Designing a minibinder against a Txe/YoeB toxin

The target is a Txe/YoeB family toxin from Lactobacillales, the toxic half of a bacterial toxin-antitoxin pair. Its site combines strands bearing tryptophans with neighboring loops that offer polar and charged groups.

Target sequence: MIFENKQDVLQLAPTFVLKQHRSVTKKDVPELIKRGLKDEYDEILEILRRKPTAHVRSNEQLKNYKGLKKAHSMRINGKERVVFTIDKVNQIVWIWSAFGHYNDN

Starting binder, 71 residues: SDALRRRAEAKVASADGSDEDRARRVSMVREYARRTGGNDEKLASLLRTLESSESDQWLPLLDFQLSEEVF

Structure prediction before any mutation:
């Protein structure tokens, strides 16, 4: 895996539209704000608008996240991750989770 | 529009699966059309999403679309 420079990604033009699951809007983002993590989340959004496949913030493919194929995650910090899927044909990134555990409990 | 709604319904009904799964997919397309007032742009976007994804992803994507709000 070749790591990419985050600042180079942020210089690209945005080409993807983001869609955010209601639970992320209503629950996860408010929780991120409470924990002082909104700036990190916003940076991930700008990365996703530009190159959601970029090898930054420990971007990795997840196996079988809630029945989704090819789900990916980027780390907000050591504990929290943004979980997303990519529709390259329609240039949409779907944001499924941004807070809480997605591991088996 | 009725034409776009019917195309989306036919698309999600066409895949293999239980009768229950097919009915659920069709029901979710109908509910999306109802909530959006049959808006052509939103229905065309839904149809493109279904067409770009495999049938086993349609239920999670439909659920997302019913829960999604513009942010």
């Amino acid at each position: 895996m070749i790591f990419e420079n985050k600042q180079d990604v942020l210089q690209l033009a945005p080409t993807f539209v983001l869609k955010q699951h209601r639970s992320v809007t209503k629950k996860d983002v408010p929780e991120l704000i409470k924990r002082g993590l909104k700036d990190e989340y916003d940076e991930i959004l700008e990365i996703l608008r530009r190159k959601p496949t970029a090898h930054v913030r420990s971007n990795e493919q997840l196996k079988n996240y809630k029945g989704l194929k090819k789900a990916h995650s980027m780390r907000i910090n050591g504990k929290e991750r943004v979980v997303f899927t990519i529709d390259k044909v329609n240039q949409i990134v779907w944001i499924w989770s941004a807070f809480g555990h997605y591991n088996d409990n | 529009s009725d034409a776009l709604r019917r195309r989306a319904e036919a698309k999600v009904a066409s895949a293999d699966g239980s009768d229950e799964d097919r009915a659920r997919r069709v029901s979710m397309v109908r509910e999306y059309a109802r909530r959006t007032g049959g808006n052509d742009e939103k229905l065309a976007s839904l149809l493109r999403t279904l067409e770009s994804s495999e049938s086993d992803q349609w239920l999670p994507l439909l659920d997302f679309q019913l829960s999604e709000e513009v942010f």

The binder meets this site mainly through its third and fourth helices. All structures and binding effects here are computed, not measured, and may be mistaken. Each trial alters the current lead, the best design so far.

Would asparagine in place of Ser45 make binding weaker or stronger? Weaker, the prediction says. In the binder's third helix, Ser45 only grazes the target's Lys19. The variant cannot be placed reliably, and so faint a contact does not explain the loss.

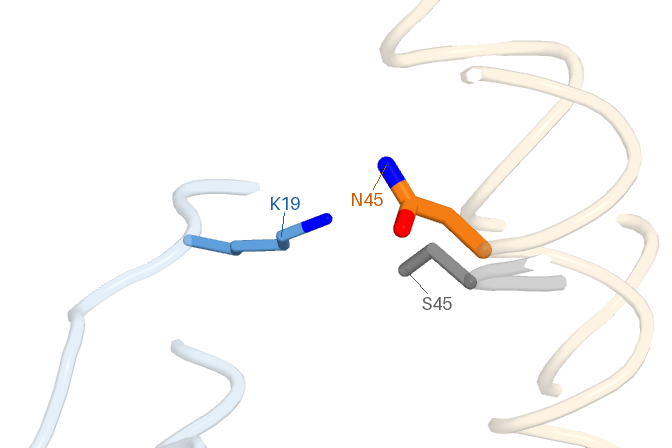
Asparagine (orange) in place of Ser45 (gray), with the target's Lys19 (blue). The close-ups each come from a single predicted structure, whose polar contacts are dashed; a bond that most other predictions lack is treated as absent in the text.

Would the binder hold less well with leucine in place of Pro60? No, it is predicted to bind far better, and becomes the current lead. The proline, in the fourth helix, rests against the target's Leu68 and Trp96; leucine meets Gly67 and Leu68, while the binder's terminal Phe71 loses its contacts. Leucine may fit this loop better and steady the helix.

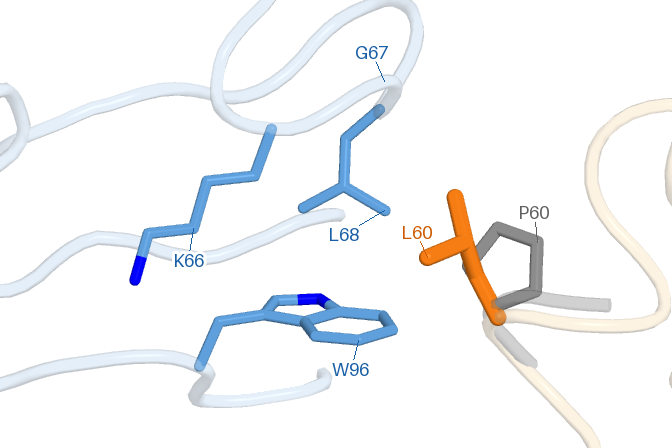
Leucine in place of Pro60, with the target's Gly67, Leu68 and Trp96.

Good or bad for binding: proline in place of Arg48, with histidine in place of Glu69? Very bad, as modelled. Arg48 makes a backbone hydrogen bond to the target's Asn90, while Glu69, in the binder's tail, only brushes the target. No dependable complex emerges. Proline may disrupt the third helix, but neither substitution is tested alone.

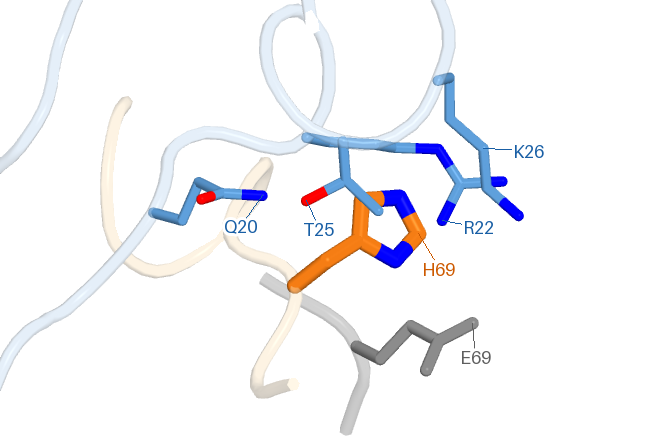
Histidine in place of Glu69, laid onto the earlier design's pose, with the target's Arg22 and Lys26.

Would tyrosine in place of Gln65 weaken or strengthen binding? Weaken it, by prediction. This fourth-helix glutamine lies against the target's Trp94 and hydrogen-bonds to Lys19. Tyrosine keeps only the tryptophan contact, and the binder's Glu68 forms a salt bridge with the lysine. The rigid ring may fit awkwardly.

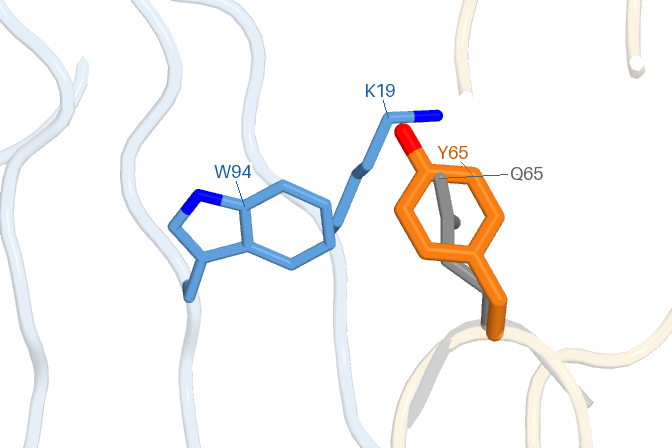
Tyrosine in place of Gln65, with the target's Lys19 and Trp94.

Would methionine in place of Gln65 bind less well? No, it is expected to bind better, and is carried forward. It also keeps the target's Trp94 and leaves Lys19 to the binder's Glu68, while the binder's Leu60 now reaches the target's Trp96. Since the tyrosine variant has the same salt bridge, a flexible, nonpolar fit is the likelier explanation.

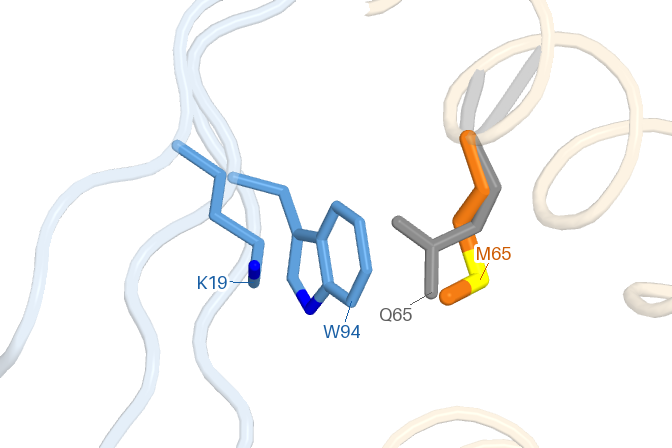
Methionine in place of Gln65, with the target's Lys19 and Trp94.

Is aspartate in place of Ser45 good or bad for binding? Neither, in the prediction, so serine stays. Serine has no lasting partner, whereas aspartate forms a salt bridge with the target's Lys19. Exposed charge pairs often gain little over contact with water, which may apply here.

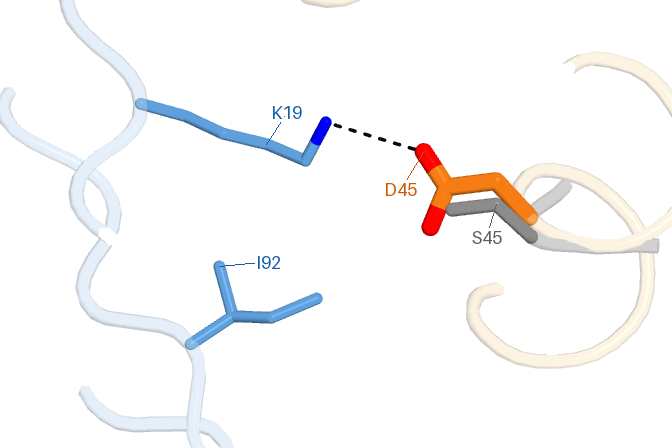
Aspartate in place of Ser45, with the target's Lys19 and Ile92.

Would glutamate in place of Leu60 give weaker or stronger binding? Far weaker, as computed. Glutamate still meets the target's Leu68 and Trp96 but loses Gly67. The target's Lys69 also loses its salt bridge to the binder's Glu54, while the binder's Asp56 settles against it. A charge is probably costly on this nonpolar patch.

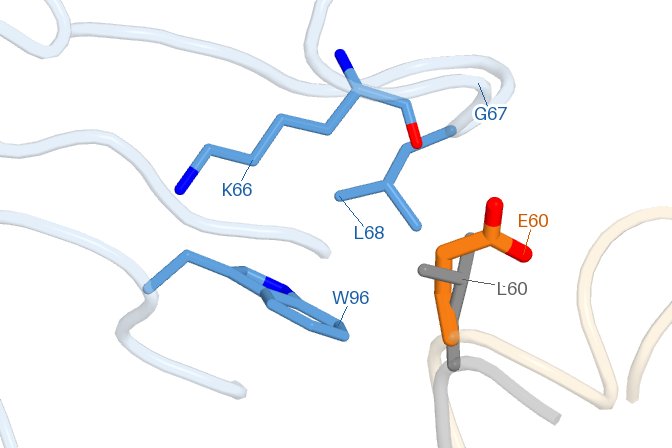
Glutamate in place of Leu60, with the target's Gly67, Leu68 and Trp96.

Would tryptophan in place of Thr49 bind less well? Yes, far less well, the prediction says. This third-helix threonine touches the target's Trp94; tryptophan adds Lys19, Asn90 and Ile92, and the binder's tail gains contacts too. Yet the binder's Leu61 loses the target's Trp96, suggesting that the bulk disturbs the central fit.

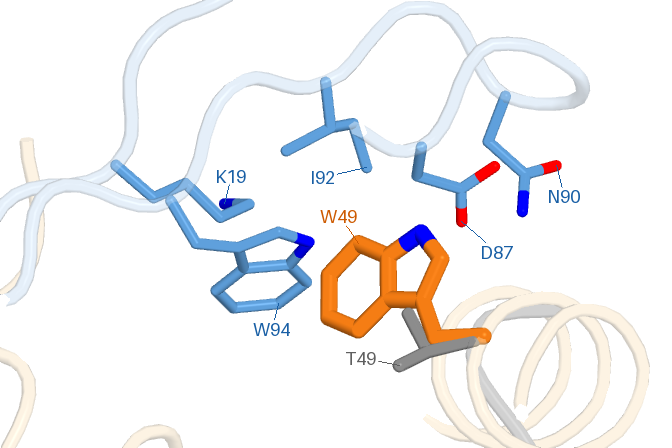
Tryptophan in place of Thr49, with the target's Lys19, Asn90, Ile92 and Trp94.

Good or bad: glutamine in place of Val26, with leucine in place of Glu68? Good for predicted binding, and both join the current lead. Position 26, in the second helix, has no lasting target contact either way. At position 68, in the fourth, the salt bridge to the target's Lys19 gives way to glancing contact. Meanwhile the binder's Ser67 and Val70 settle against the target's His21 and Arg22, respectively. Neither substitution can be credited alone.

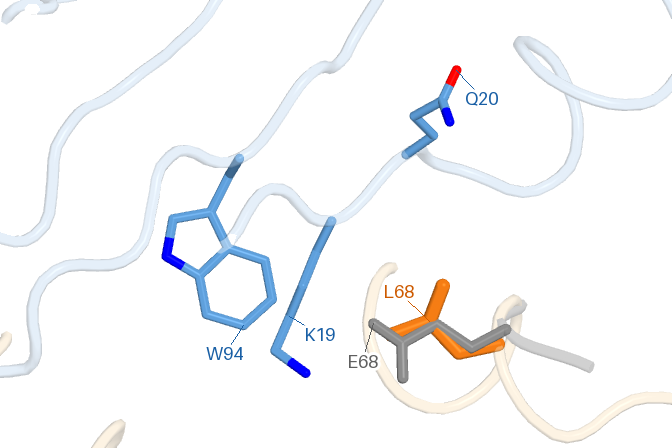
Leucine in place of Glu68, with the target's Lys19, Gln20 and Trp94.

Would glutamine in place of Glu54 bind more weakly or more strongly? Probably neither; the predictions are roughly equal, and glutamate stays. This loop residue's salt bridge to the target's Lys69 dwindles to a faint touch, so the bridge appears dispensable.

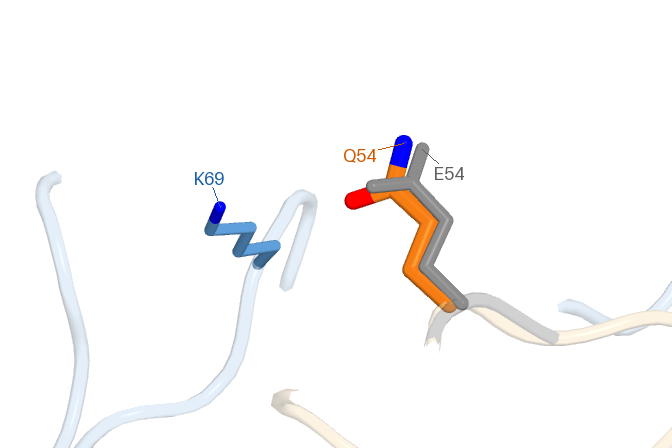
Glutamine in place of Glu54, with the target's Lys69.

Would binding suffer with tyrosine in place of Leu60 and leucine in place of Phe64? Yes, severely, as modelled. Leu60 covers the target's Gly67, Leu68 and Trp96, while Phe64, a helical turn away, spans the target's Lys19 to His21 and Trp94 to Trp96. The variant's placement is uncertain. Crowding at 60, lost aromatic surface at 64, or both could be responsible.

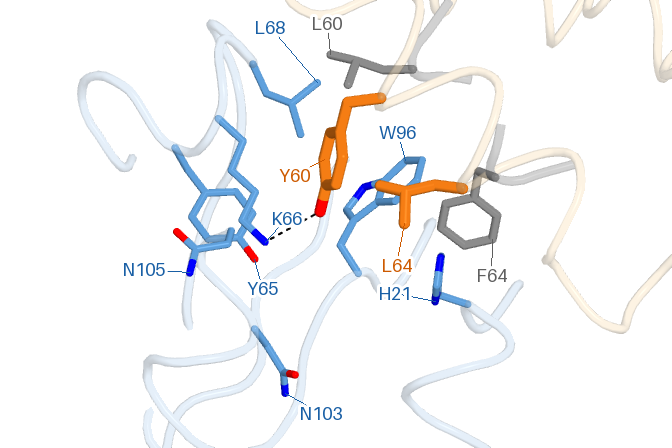
Tyrosine in place of Leu60 and leucine in place of Phe64, with the target's His21, Leu68 and Trp96.

Is arginine in place of Gln57 good or bad? Very bad for predicted binding. This fourth-helix glutamine hydrogen-bonds to the backbone of the target's Gly67 and Lys69 and lies along Leu68 and Lys69. With arginine, no trustworthy arrangement appears. Its length and positive charge may be unwelcome beside the lysine.

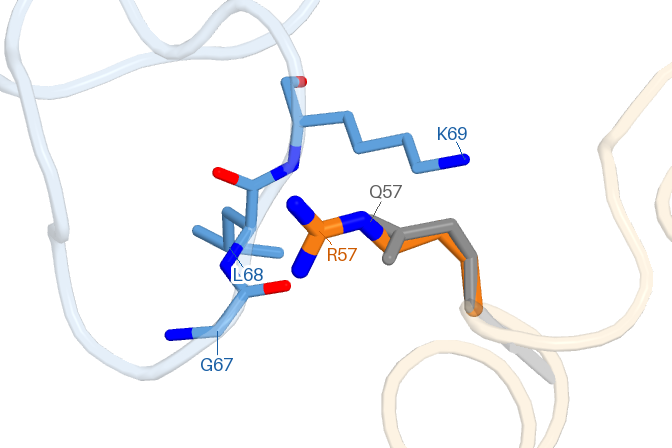
Arginine in place of Gln57, laid onto the earlier design's pose, with the target's Gly67, Leu68 and Lys69.

Would valine in place of Ser52 make binding weaker or stronger? Far weaker, by prediction. From the third helix, serine hydrogen-bonds to the target's Asp87 and Asn90 and touches Val89. The variant finds no convincing position, plausibly because valine is bulkier and lacks the hydroxyl.

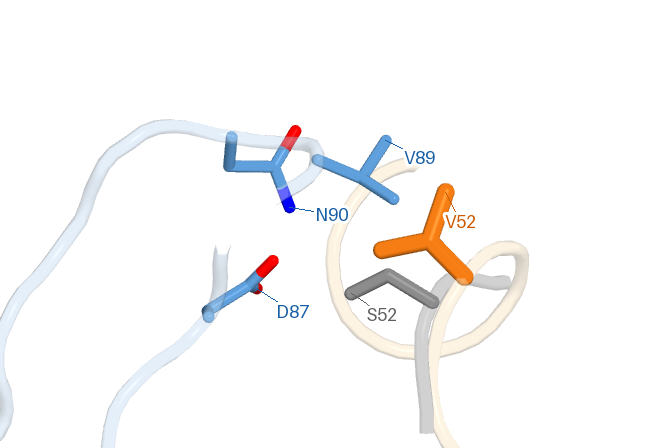
Valine in place of Ser52, with the target's Asp87, Val89 and Asn90.

Would methionine in place of Leu61 bind less well? No, about as well, as computed, so leucine stays. Both reach from the fourth helix to the target's Trp94 and Trp96, although the binder's Ser52 loses its touch on the target's Val89. Either nonpolar chain seems long enough.

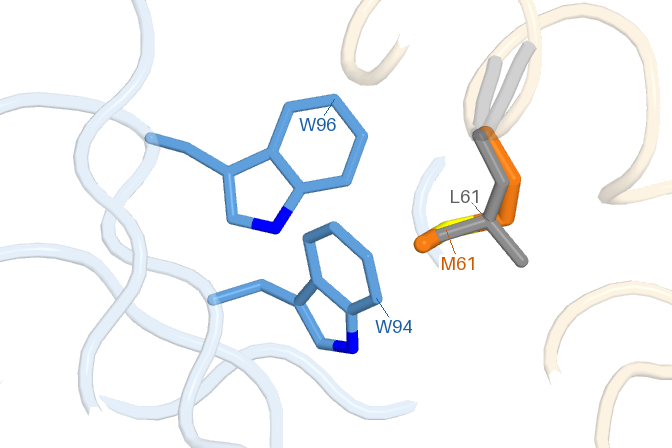
Methionine in place of Leu61, with the target's Trp94 and Trp96.

Good or bad for binding: valine in place of Leu61, with isoleucine in place of Met65? Very bad, the prediction says. Valine loses leucine's hold on the target's tryptophans, while isoleucine keeps methionine's contact with Trp94. Shorter reach at 61 may be the cause, but both new residues also branch near the backbone, which helices tend to disfavor, and their effects cannot be separated.

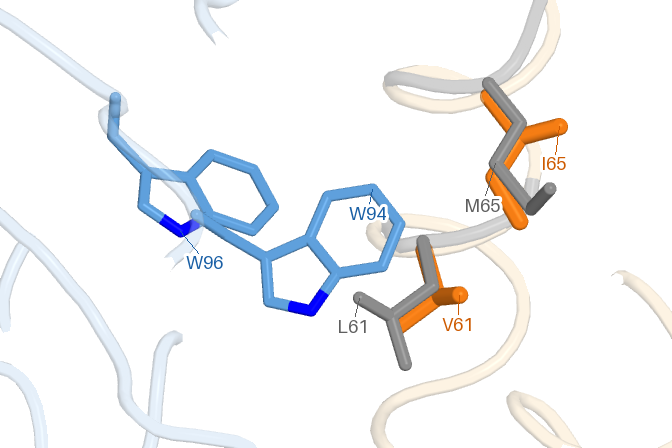
Valine in place of Leu61 and isoleucine in place of Met65, with the target's Trp94 and Trp96.

Would aspartate in place of Gln57, with tyrosine in place of Ser67, weaken or strengthen binding? Weaken it greatly, as modelled. Gln57 grips the target's loop backbone, and Ser67, further along the same helix, nestles against the target's His21 and Arg22, hydrogen-bonding to the latter's backbone. The variant cannot be positioned reliably. Aspartate may be too short, tyrosine too large, or both.

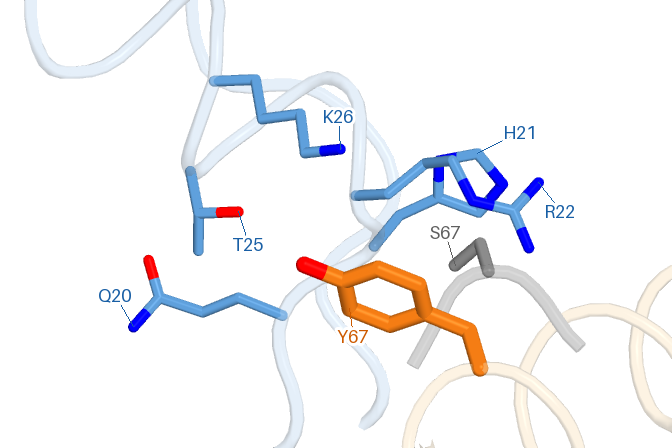
Tyrosine in place of Ser67, with the target's Gln20, His21 and Arg22.

Would isoleucine in place of Leu43 bind less well? No, it is expected to bind about as well, and the current lead stands. Neither side chain at this third-helix position stays in contact with the target, which may be why the swap matters little.

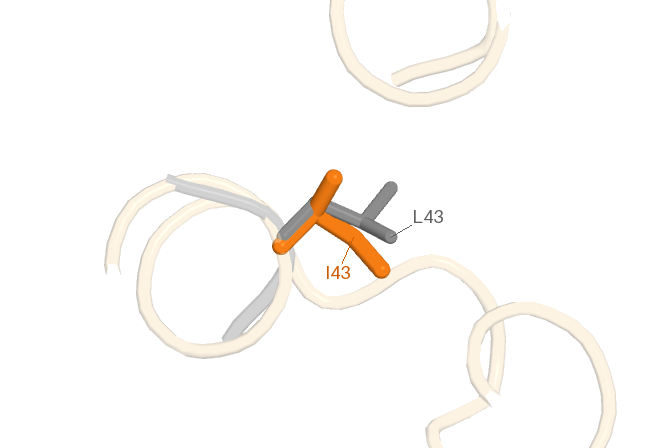
Isoleucine in place of Leu43, with no target residue near enough to draw.

The best design overall carries glutamine in place of Val26, leucine in place of Pro60, methionine in place of Gln65 and leucine in place of Glu68. It is predicted to bind far better than the start, with a confidently modelled interface.

Final sequence: SDALRRRAEAKVASADGSDEDRARRQSMVREYARRTGGNDEKLASLLRTLESSESDQWLLLLDFMLSLEVF

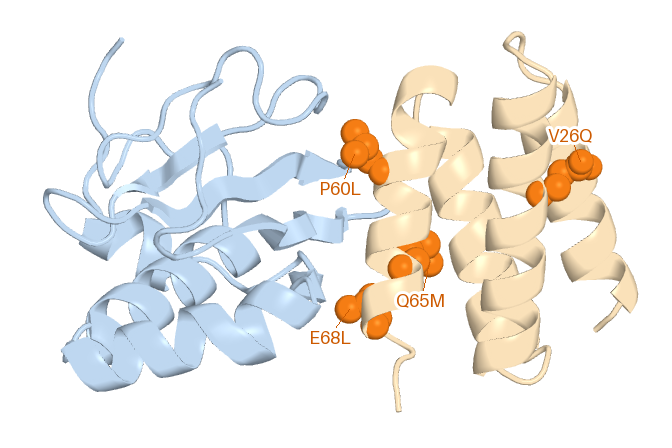
The final complex, with the target pale blue, the binder pale orange and the substituted side chains as orange spheres.

Against this target, the predictions favor a nonpolar helical face over the target's Leu68, Trp94 and Trp96. On the binder, that means leucine at 60, leucine or methionine at 61, methionine at 65 and probably phenylalanine at 64, though that position is never changed alone. Around this core, they favor keeping the binder's hydrogen-bonding Ser52 and Gln57 and, less certainly, Ser67 and the backbone bond at Arg48.

The predictions disfavor proline or glutamate at binder position 60, tryptophan at 49, tyrosine at 65 and, for unclear reasons, asparagine at 45. Adding a salt bridge at 45 or removing one at 54 changes little. A close fit over the tryptophans, with the surrounding hydrogen bonds intact, appears to matter more than extra contacts.